# Replacements in a minibinder for a ribonuclease P protein

The target is the ribonuclease P protein component from Chloroflexota.

Target sequence: MNRSFSLRSGSEFQRVWENGKSWSHPLLILRAYANGTEVSRFGFVAGKKVGKAVERNRAKRLLREAVRHRLKGIAPGWDIVFIARRDAEDAEFKAIDQAVENLLTRAHLFKFPIP

Starting binder sequence: EEENFTEEDKAFFKLFGFLMRKPNDLKEELKELRKQGPSKEAKEVAKLIQEVRDEFNKNFDVD

The two are predicted to dock like this:
């Protein structure tokens, strides 16, 4: 994912954490904050109880890929953080992909309504 | 329909938020202390910043 679409600093994460809203899914949590710009940015977090480093890195890669598949359809102007839960460590791409779609739908973060 | 966050989720949110915010607050304190020149207090605050960052890294993996 392009670095211009990534949350990178503690201040950016802090703003989302202090001001954002969250939605829950068995595999993931989504937290989002309207950032006042025309660009959406993404961050990916795992607690270190989510498997070993290899498993955590795999889960983050699959999350990034799921977001990349939808990037053009995601509403602009949001800082969006995905948090991988314990069960995401063994999840297949399809399950993570469906979780991302579920969360973005429930958070109203698609540009167009999904029937 | 209602979002159900467990007590573990709430603790995660609180710890992440605290450890993210604390270094920024301490950096502001360090800037003020350093305006007065080198001091033991400035060294202690710099060390605390590193300790908070180390604690963050023990608990969280962020991309």
């Amino acid at each position: 994912m392009n670095r211009s679409f990534s949350l990178r600093s503690g201040s950016e994460f802090q703003r989302v954490w202090e001001n954002g809203k969250s939605w829950s899914h068995p595999l993931l949590i989504l937290r989002a904050y309207a950032n006042g710009t025309e660009v959406s940015r993404f961050g990916f977090v795992a607690g270190k109880k989510v498997g070993k480093a290899v498993e955590r890195n795999r889960a983050k890669r699959l999350l990034r890929e799921a977001v990349r598949h939808r990037l053009k359809g995601i509403a602009p102007g949001w800082d969006i953080v995905f948090i991988a839960r314990r069960d995401a460590e063994d999840a297949e791409f399809k399950a993570i992909d469906q979780a991302v779609e579920n969360l973005l739908t429930r958070a109203h973060l698609f540009k167009f309504p999904i029937p | 329909e209602e979002e159900n966050f467990t007590e573990e989720d709430k603790a995660f949110f609180k710890l992440f938020g605290f450890l993210m915010r604390k270094p920024n607050d301490l950096k502001e304190e360090l800037k003020e202390l350093r305006k007065q020149g080198p001091s033991k207090e400035a060294k202690e605050v710099a060390k605390l910043i590193q300790e908070v960052r180390d604690e963050f890294n023990k608990n969280f993996d962020v991309d």

All structures and outcomes described here are computed predictions, and none has been measured experimentally.

## The binder's phenylalanines

The first variant combines F12I and F60L, and predicted affinity falls sharply. In the starting binder, Phe12 on helix 1 rests against target Val45 and Ile83, while Phe60 on the C-terminal strand only grazes target residues 46–48. Both replacements trade a ring for a smaller aliphatic group, but the variant cannot be placed reliably on the target, so the cause is unclear. The starting design remains the parent sequence, which changes only when a variant improves on it.

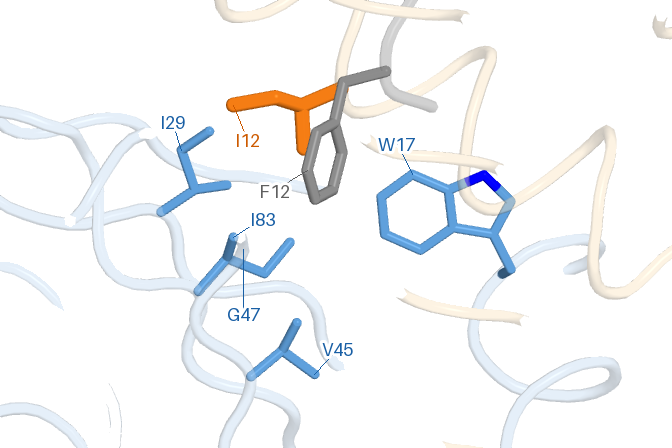
F12I, with the old side chain gray, the new one orange, and target Trp17, Ile29, Val45, Gly47 and Ile83 blue. Each close-up shows one of several predicted models, with close polar atoms joined by dashes; a bond that most other predictions lack is treated as absent in the text.

With F5E and F60Y, predicted affinity also falls steeply. Phe5, in the binder's N-terminal loop, lies against target Ser22, Trp23, Ser24 and Ile29. A carboxylate probably suits this partly nonpolar patch poorly, although no dependable complex emerges and the hydroxyl added at binder position 60 may contribute.

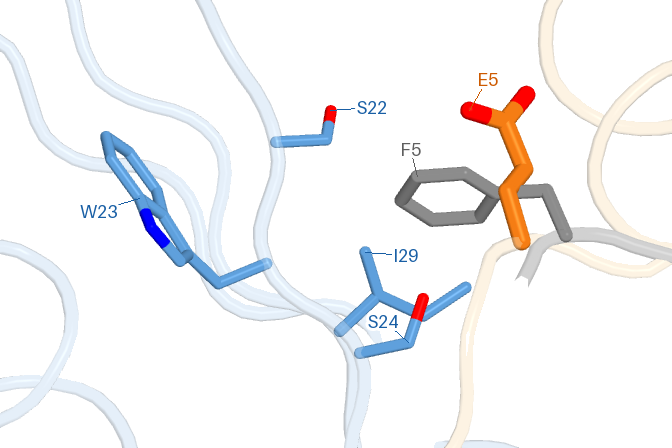
F5E beside target Ser22, Trp23, Ser24 and Ile29.

Pairing F5P with L48K lowers predicted affinity. Proline keeps none of Phe5's steady contacts, and binder Glu3 loses its hydrogen bond to the target Ser24 backbone and its salt bridge with target Arg106. The loop appears to have lost an anchor. Binder position 48, on helix 2, has no lasting target contact as either residue, though lysine could affect the fold.

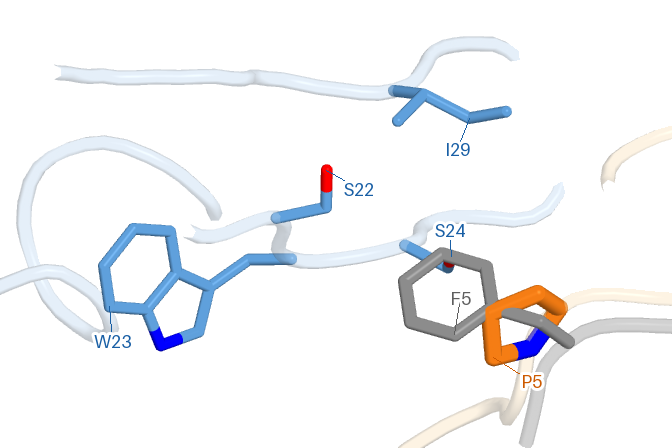
F5P with target Ser22, Trp23, Ser24 and Ile29.

F12I returns alongside F13Y, and the fall in predicted affinity is large. Binder Phe13, on helix 1, touches target Trp17 and Ile29 and hydrogen-bonds to that tryptophan through its backbone. Altering adjacent rings may spoil their fit to this nonpolar surface, but there is no trustworthy model of the variant complex to confirm it.

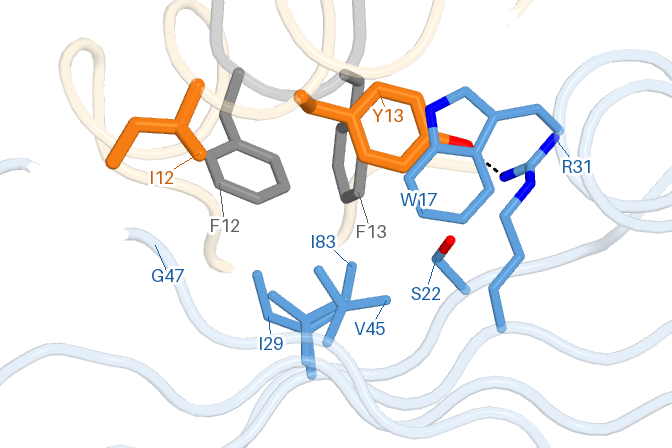
F12I and F13Y among target Trp17, Ile29, Val45 and Ile83.

Predicted affinity falls with F12M and G17L, both on helix 1. Binder Met12 retains the contact with target Ile83 but loses target Val45. Binder Leu17 presses against target Trp17 and Glu18, where glycine only brushed the tryptophan. The flexible methionine may cover less surface than the ring, or the leucine may crowd the interface.

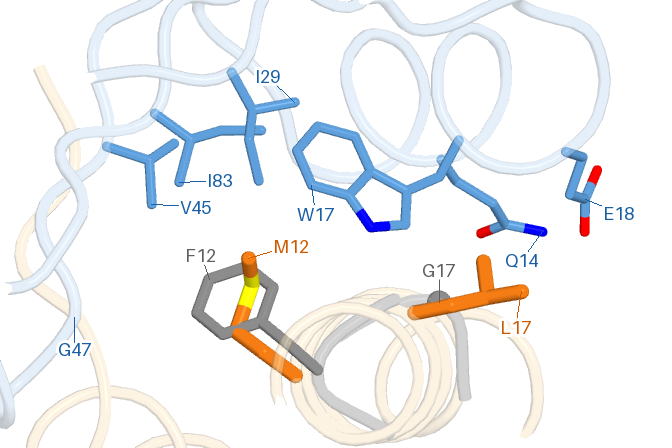
F12M and G17L near target Trp17, Glu18, Val45 and Ile83.

## Polar contacts of the two helices

The next variant carries M20N and N57E, and predicted affinity rises. On binder helix 1, Met20 lay against target Gly10 and Phe13; asparagine gives up the latter contact but hydrogen-bonds to the glycine's backbone. On helix 2, Glu57 preserves a backbone hydrogen bond to target Lys48 and brings a negative charge near it. Binder Phe13 also gains contact with target Ile83. Either polar change could explain the gain, and both enter the parent sequence.

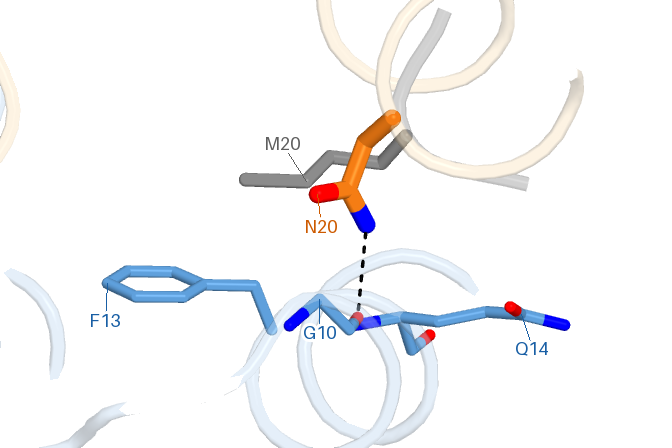
M20N beside target Gly10, Phe13 and Gln14.

F12D with N59R brings a fall in predicted affinity. Binder Asp12 abandons the ring's contacts with target Val45, Gly47 and Ile83 and forms a salt bridge with target Lys49, as does binder Glu8. On helix 2, Arg59 keeps the backbone pairing with target Lys48. Binder Phe13 shifts from target Ile29 and Ile83 to Arg31, and binder Asn24 loses its hydrogen bond to target Gln14. The new charge pairs apparently do not repay these losses.

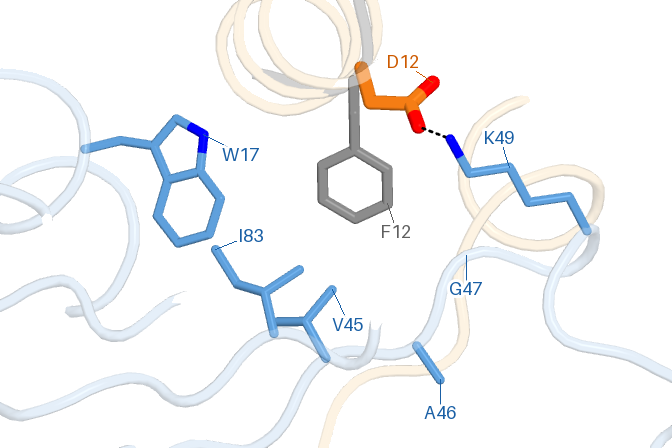
F12D with target Val45, Gly47, Lys49 and Ile83.

When R21E and K58M are introduced, predicted affinity drops sharply. Arg21 on binder helix 1 leans on target Gln14 and forms a salt bridge with target Glu18, whereas Lys58 on helix 2 scarcely reaches target Lys48. The charge reversal would set two carboxylates side by side. Repulsion is plausible, but the variant has no reliably modelled position on the target.

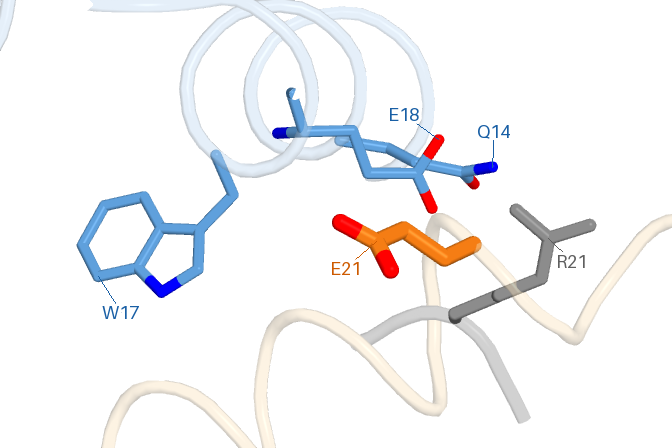
R21E near target Gln14, Trp17 and Glu18, with the variant overlaid on the earlier design's pose.

E1Q and D9E together reduce predicted affinity. At the binder's N-terminus, neutral Gln1 loses the salt bridge that Glu1 made with target Arg106. On helix 1, Glu9 still pairs with target Arg85 but lacks Asp9's contact with target Ile29, and binder Phe5 slips off target Ser24. Either the missing charge or the longer acidic side chain could be responsible.

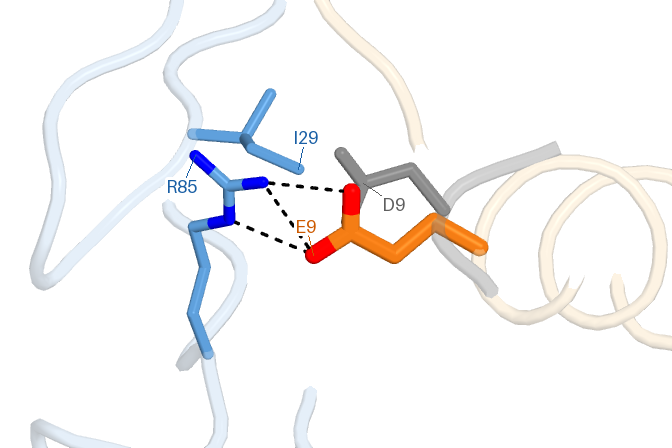
D9E beside target Ile29 and Arg85.

## The C-terminal strand and the face of helix 1

For F13M with D63F, predicted affinity rises. Binder Met13 keeps the backbone hydrogen bond to target Trp17 but loses the ring's packing. At the strand's end, binder Phe63 retains the backbone pairing with target Phe44 and trades a salt bridge with target Arg64 for broader contact with target Phe44, Val45, Lys60 and Arg64. Binder Val62 meanwhile leaves target Val45. The long aliphatic stems of lysine and arginine can accommodate a ring, though this variant cannot assign the gain to either replacement. Both are carried forward.

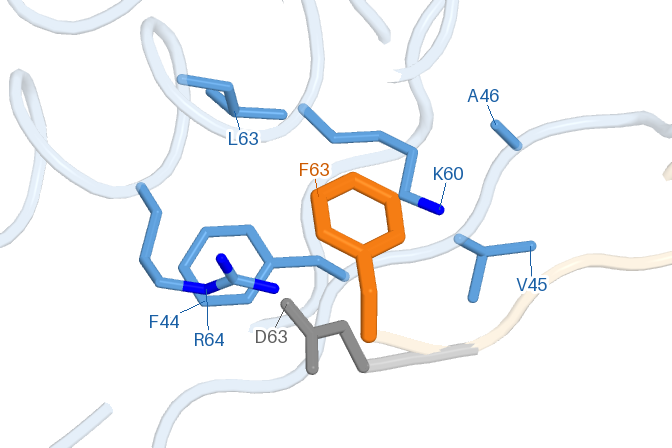
D63F among target Phe44, Val45, Lys60, Leu63 and Arg64.

N4L and F16L produce a large fall in predicted affinity. Binder loop position 4 only skims target Ser24 before and after, and Leu16 on helix 1 meets target Phe13, Trp17 and Val45, just as Phe16 did. Binder Asn20 and Arg21 even gain hydrogen bonds to target Gln14. The contacts do not explain the result, although leucine may fit the target's aromatic rings less closely.

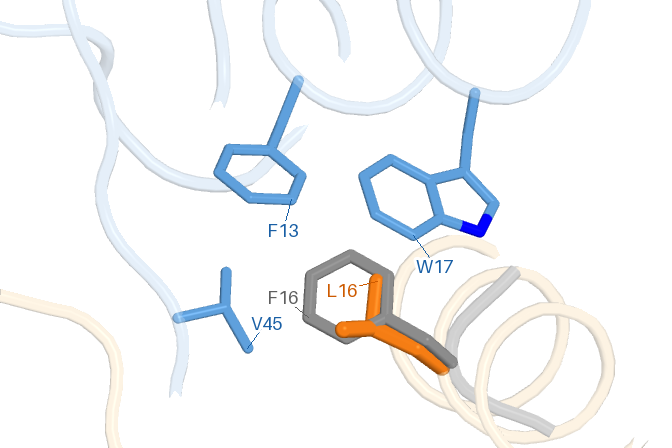
F16L with target Phe13, Trp17 and Val45.

Predicted affinity falls far below that of the parent sequence with F12Y and N20S. Binder Phe12 sits against target Val45, Ala46, Gly47 and Ile83, where an added hydroxyl may be hard to accommodate. Serine may also be too short to reproduce binder Asn20's hydrogen bond to target Gly10. Without a credible model of the complex, both explanations remain tentative.

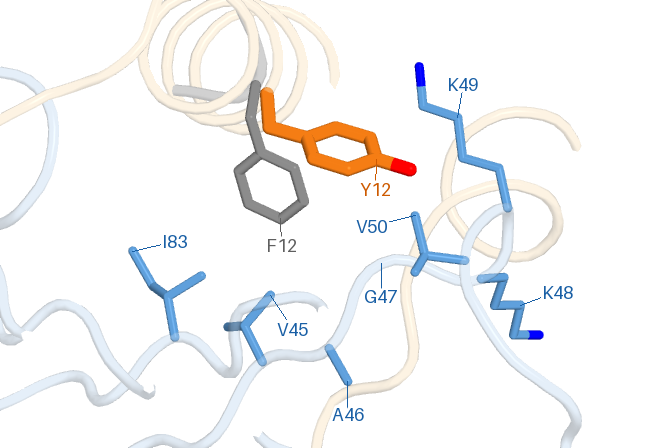
F12Y near target Val45, Ala46, Gly47 and Ile83.

## The chain ends and charged contacts

Combining E1S with the reversion F63D leaves predicted affinity essentially unchanged. Binder position 1 makes only glancing contacts as either residue. Binder Asp63 keeps the backbone pairing with target Phe44 and packs less widely than the ring, but forms salt bridges with target Lys60 and Arg64. This basic patch seems to accept either chemistry, unless the serine masks a difference. Neither replacement is retained.

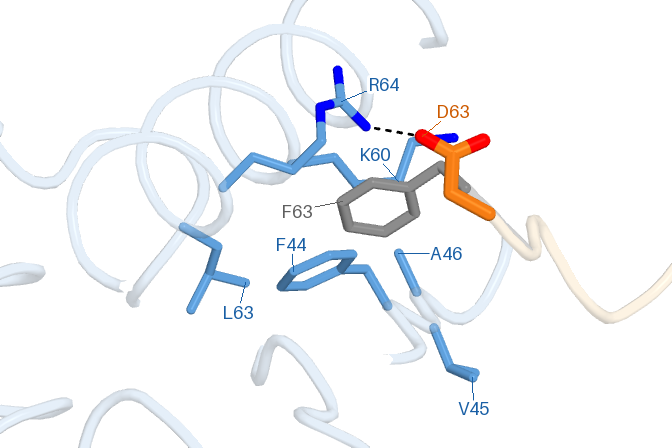
F63D beside target Phe44, Val45, Lys60 and Arg64.

When F63D is paired instead with E57G, predicted affinity falls steeply, and no reliable complex is obtained. In the parent sequence, Glu57 holds target Lys48 through a backbone hydrogen bond and a salt bridge. Glycine removes the charge and may loosen helix 2. Because F63D was tolerated in the preceding variant, E57G is the likelier cause, although it is not tested alone.

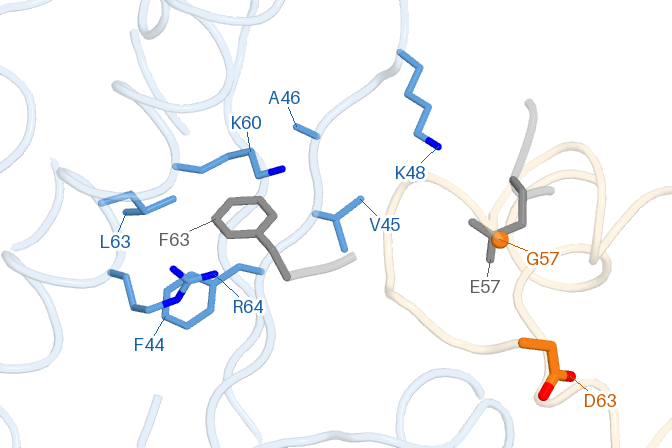
F63D and E57G near target Phe44, Lys48, Lys60 and Arg64, with the variant overlaid on the earlier design's pose.

E1S with E2D raises predicted affinity. Binder Ser1 now settles against target Lys21 and Trp23, where Glu1 merely grazed the lysine. Binder Asp2 lightly touches target Ser22, whereas Glu2 had no steady partner, and binder Glu3 loses its hydrogen bond to target Ser24. Shorter side chains may let the tip of the loop lie closer to the target. Both replacements join the parent sequence.

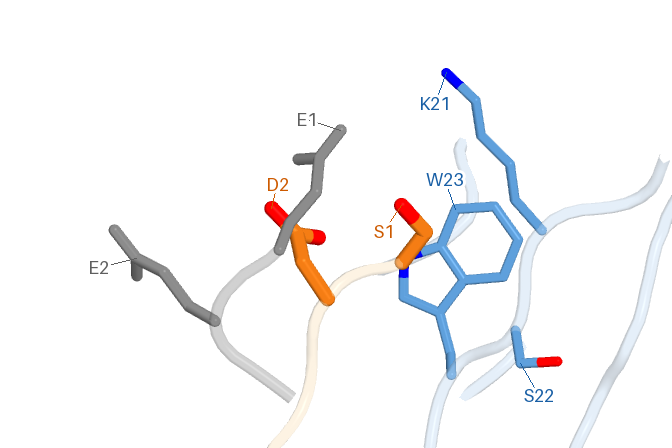
E1S and E2D near target Lys21, Ser22 and Trp23, with the old binder overlaid on the new pose.

With D9H and N59R, predicted affinity falls sharply. Binder His9 still touches target Ile29 but loses the salt bridge with target Arg85, while binder Arg59 keeps its backbone pairing with target Lys48. Binder Glu8, Phe5 and Asn24 lose their links to target Arg86, Trp23 and Ser11, respectively. New contacts from binder Met13 to target Trp17 and binder Asp61 to target Lys48 do not appear to compensate. Losing the arginine salt bridges probably matters, though Arg59 also adds positive charge near a target lysine.

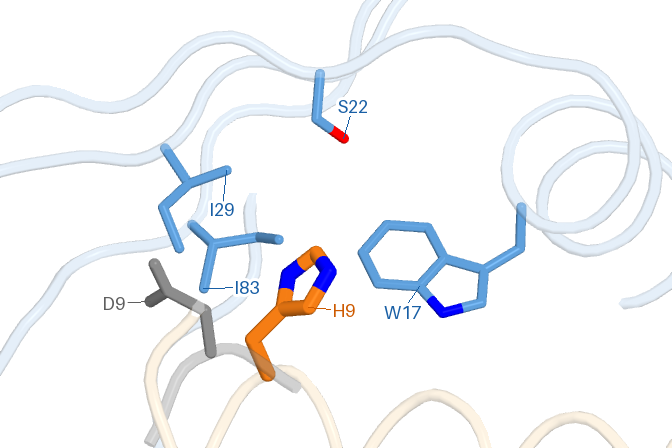
D9H near target Trp17, Ser22, Ile29 and Ile83, with the old binder overlaid on the new pose.

## The whole interface

The best design carries E1S, E2D, F13M, M20N, N57E and D63F. Its predicted affinity is far above that of the starting binder, and its interface is modelled with confidence.

Final binder sequence: SDENFTEEDKAFMKLFGFLNRKPNDLKEELKELRKQGPSKEAKEVAKLIQEVRDEFEKNFDVF

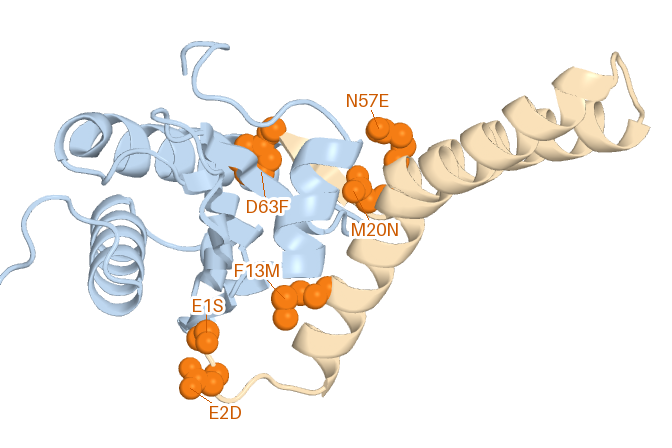
The final complex, with the target pale blue, the binder pale orange and side chains that differ from the start as orange spheres.

The predictions favor a binder with three phenylalanines: Phe5 against target Trp23 and Ile29, Phe12 against target Val45 and Ile83, and Phe16 against target Phe13 and Trp17. Methionine is accepted at binder position 13. Around this core they favor complementary charges, with binder Glu8, Asp9, Arg21 and Glu57 facing target Arg86, Arg85, Glu18 and Lys48, respectively. The preferred design also has asparagine at position 20 to reach the target backbone, and short polar residues at positions 1 and 2. Binder residues 59, 61 and 63 pair backbone to backbone with target Lys48, Ala46 and Phe44, and position 63 appears to suit phenylalanine or aspartate.

Because the replacements come in pairs, each individual preference is an inference. Taken together, the predictions weigh against replacing the three phenylalanines, even with similar residues, against removing or reversing the charges at binder positions 9, 21 and 57, and possibly against arginine at position 59.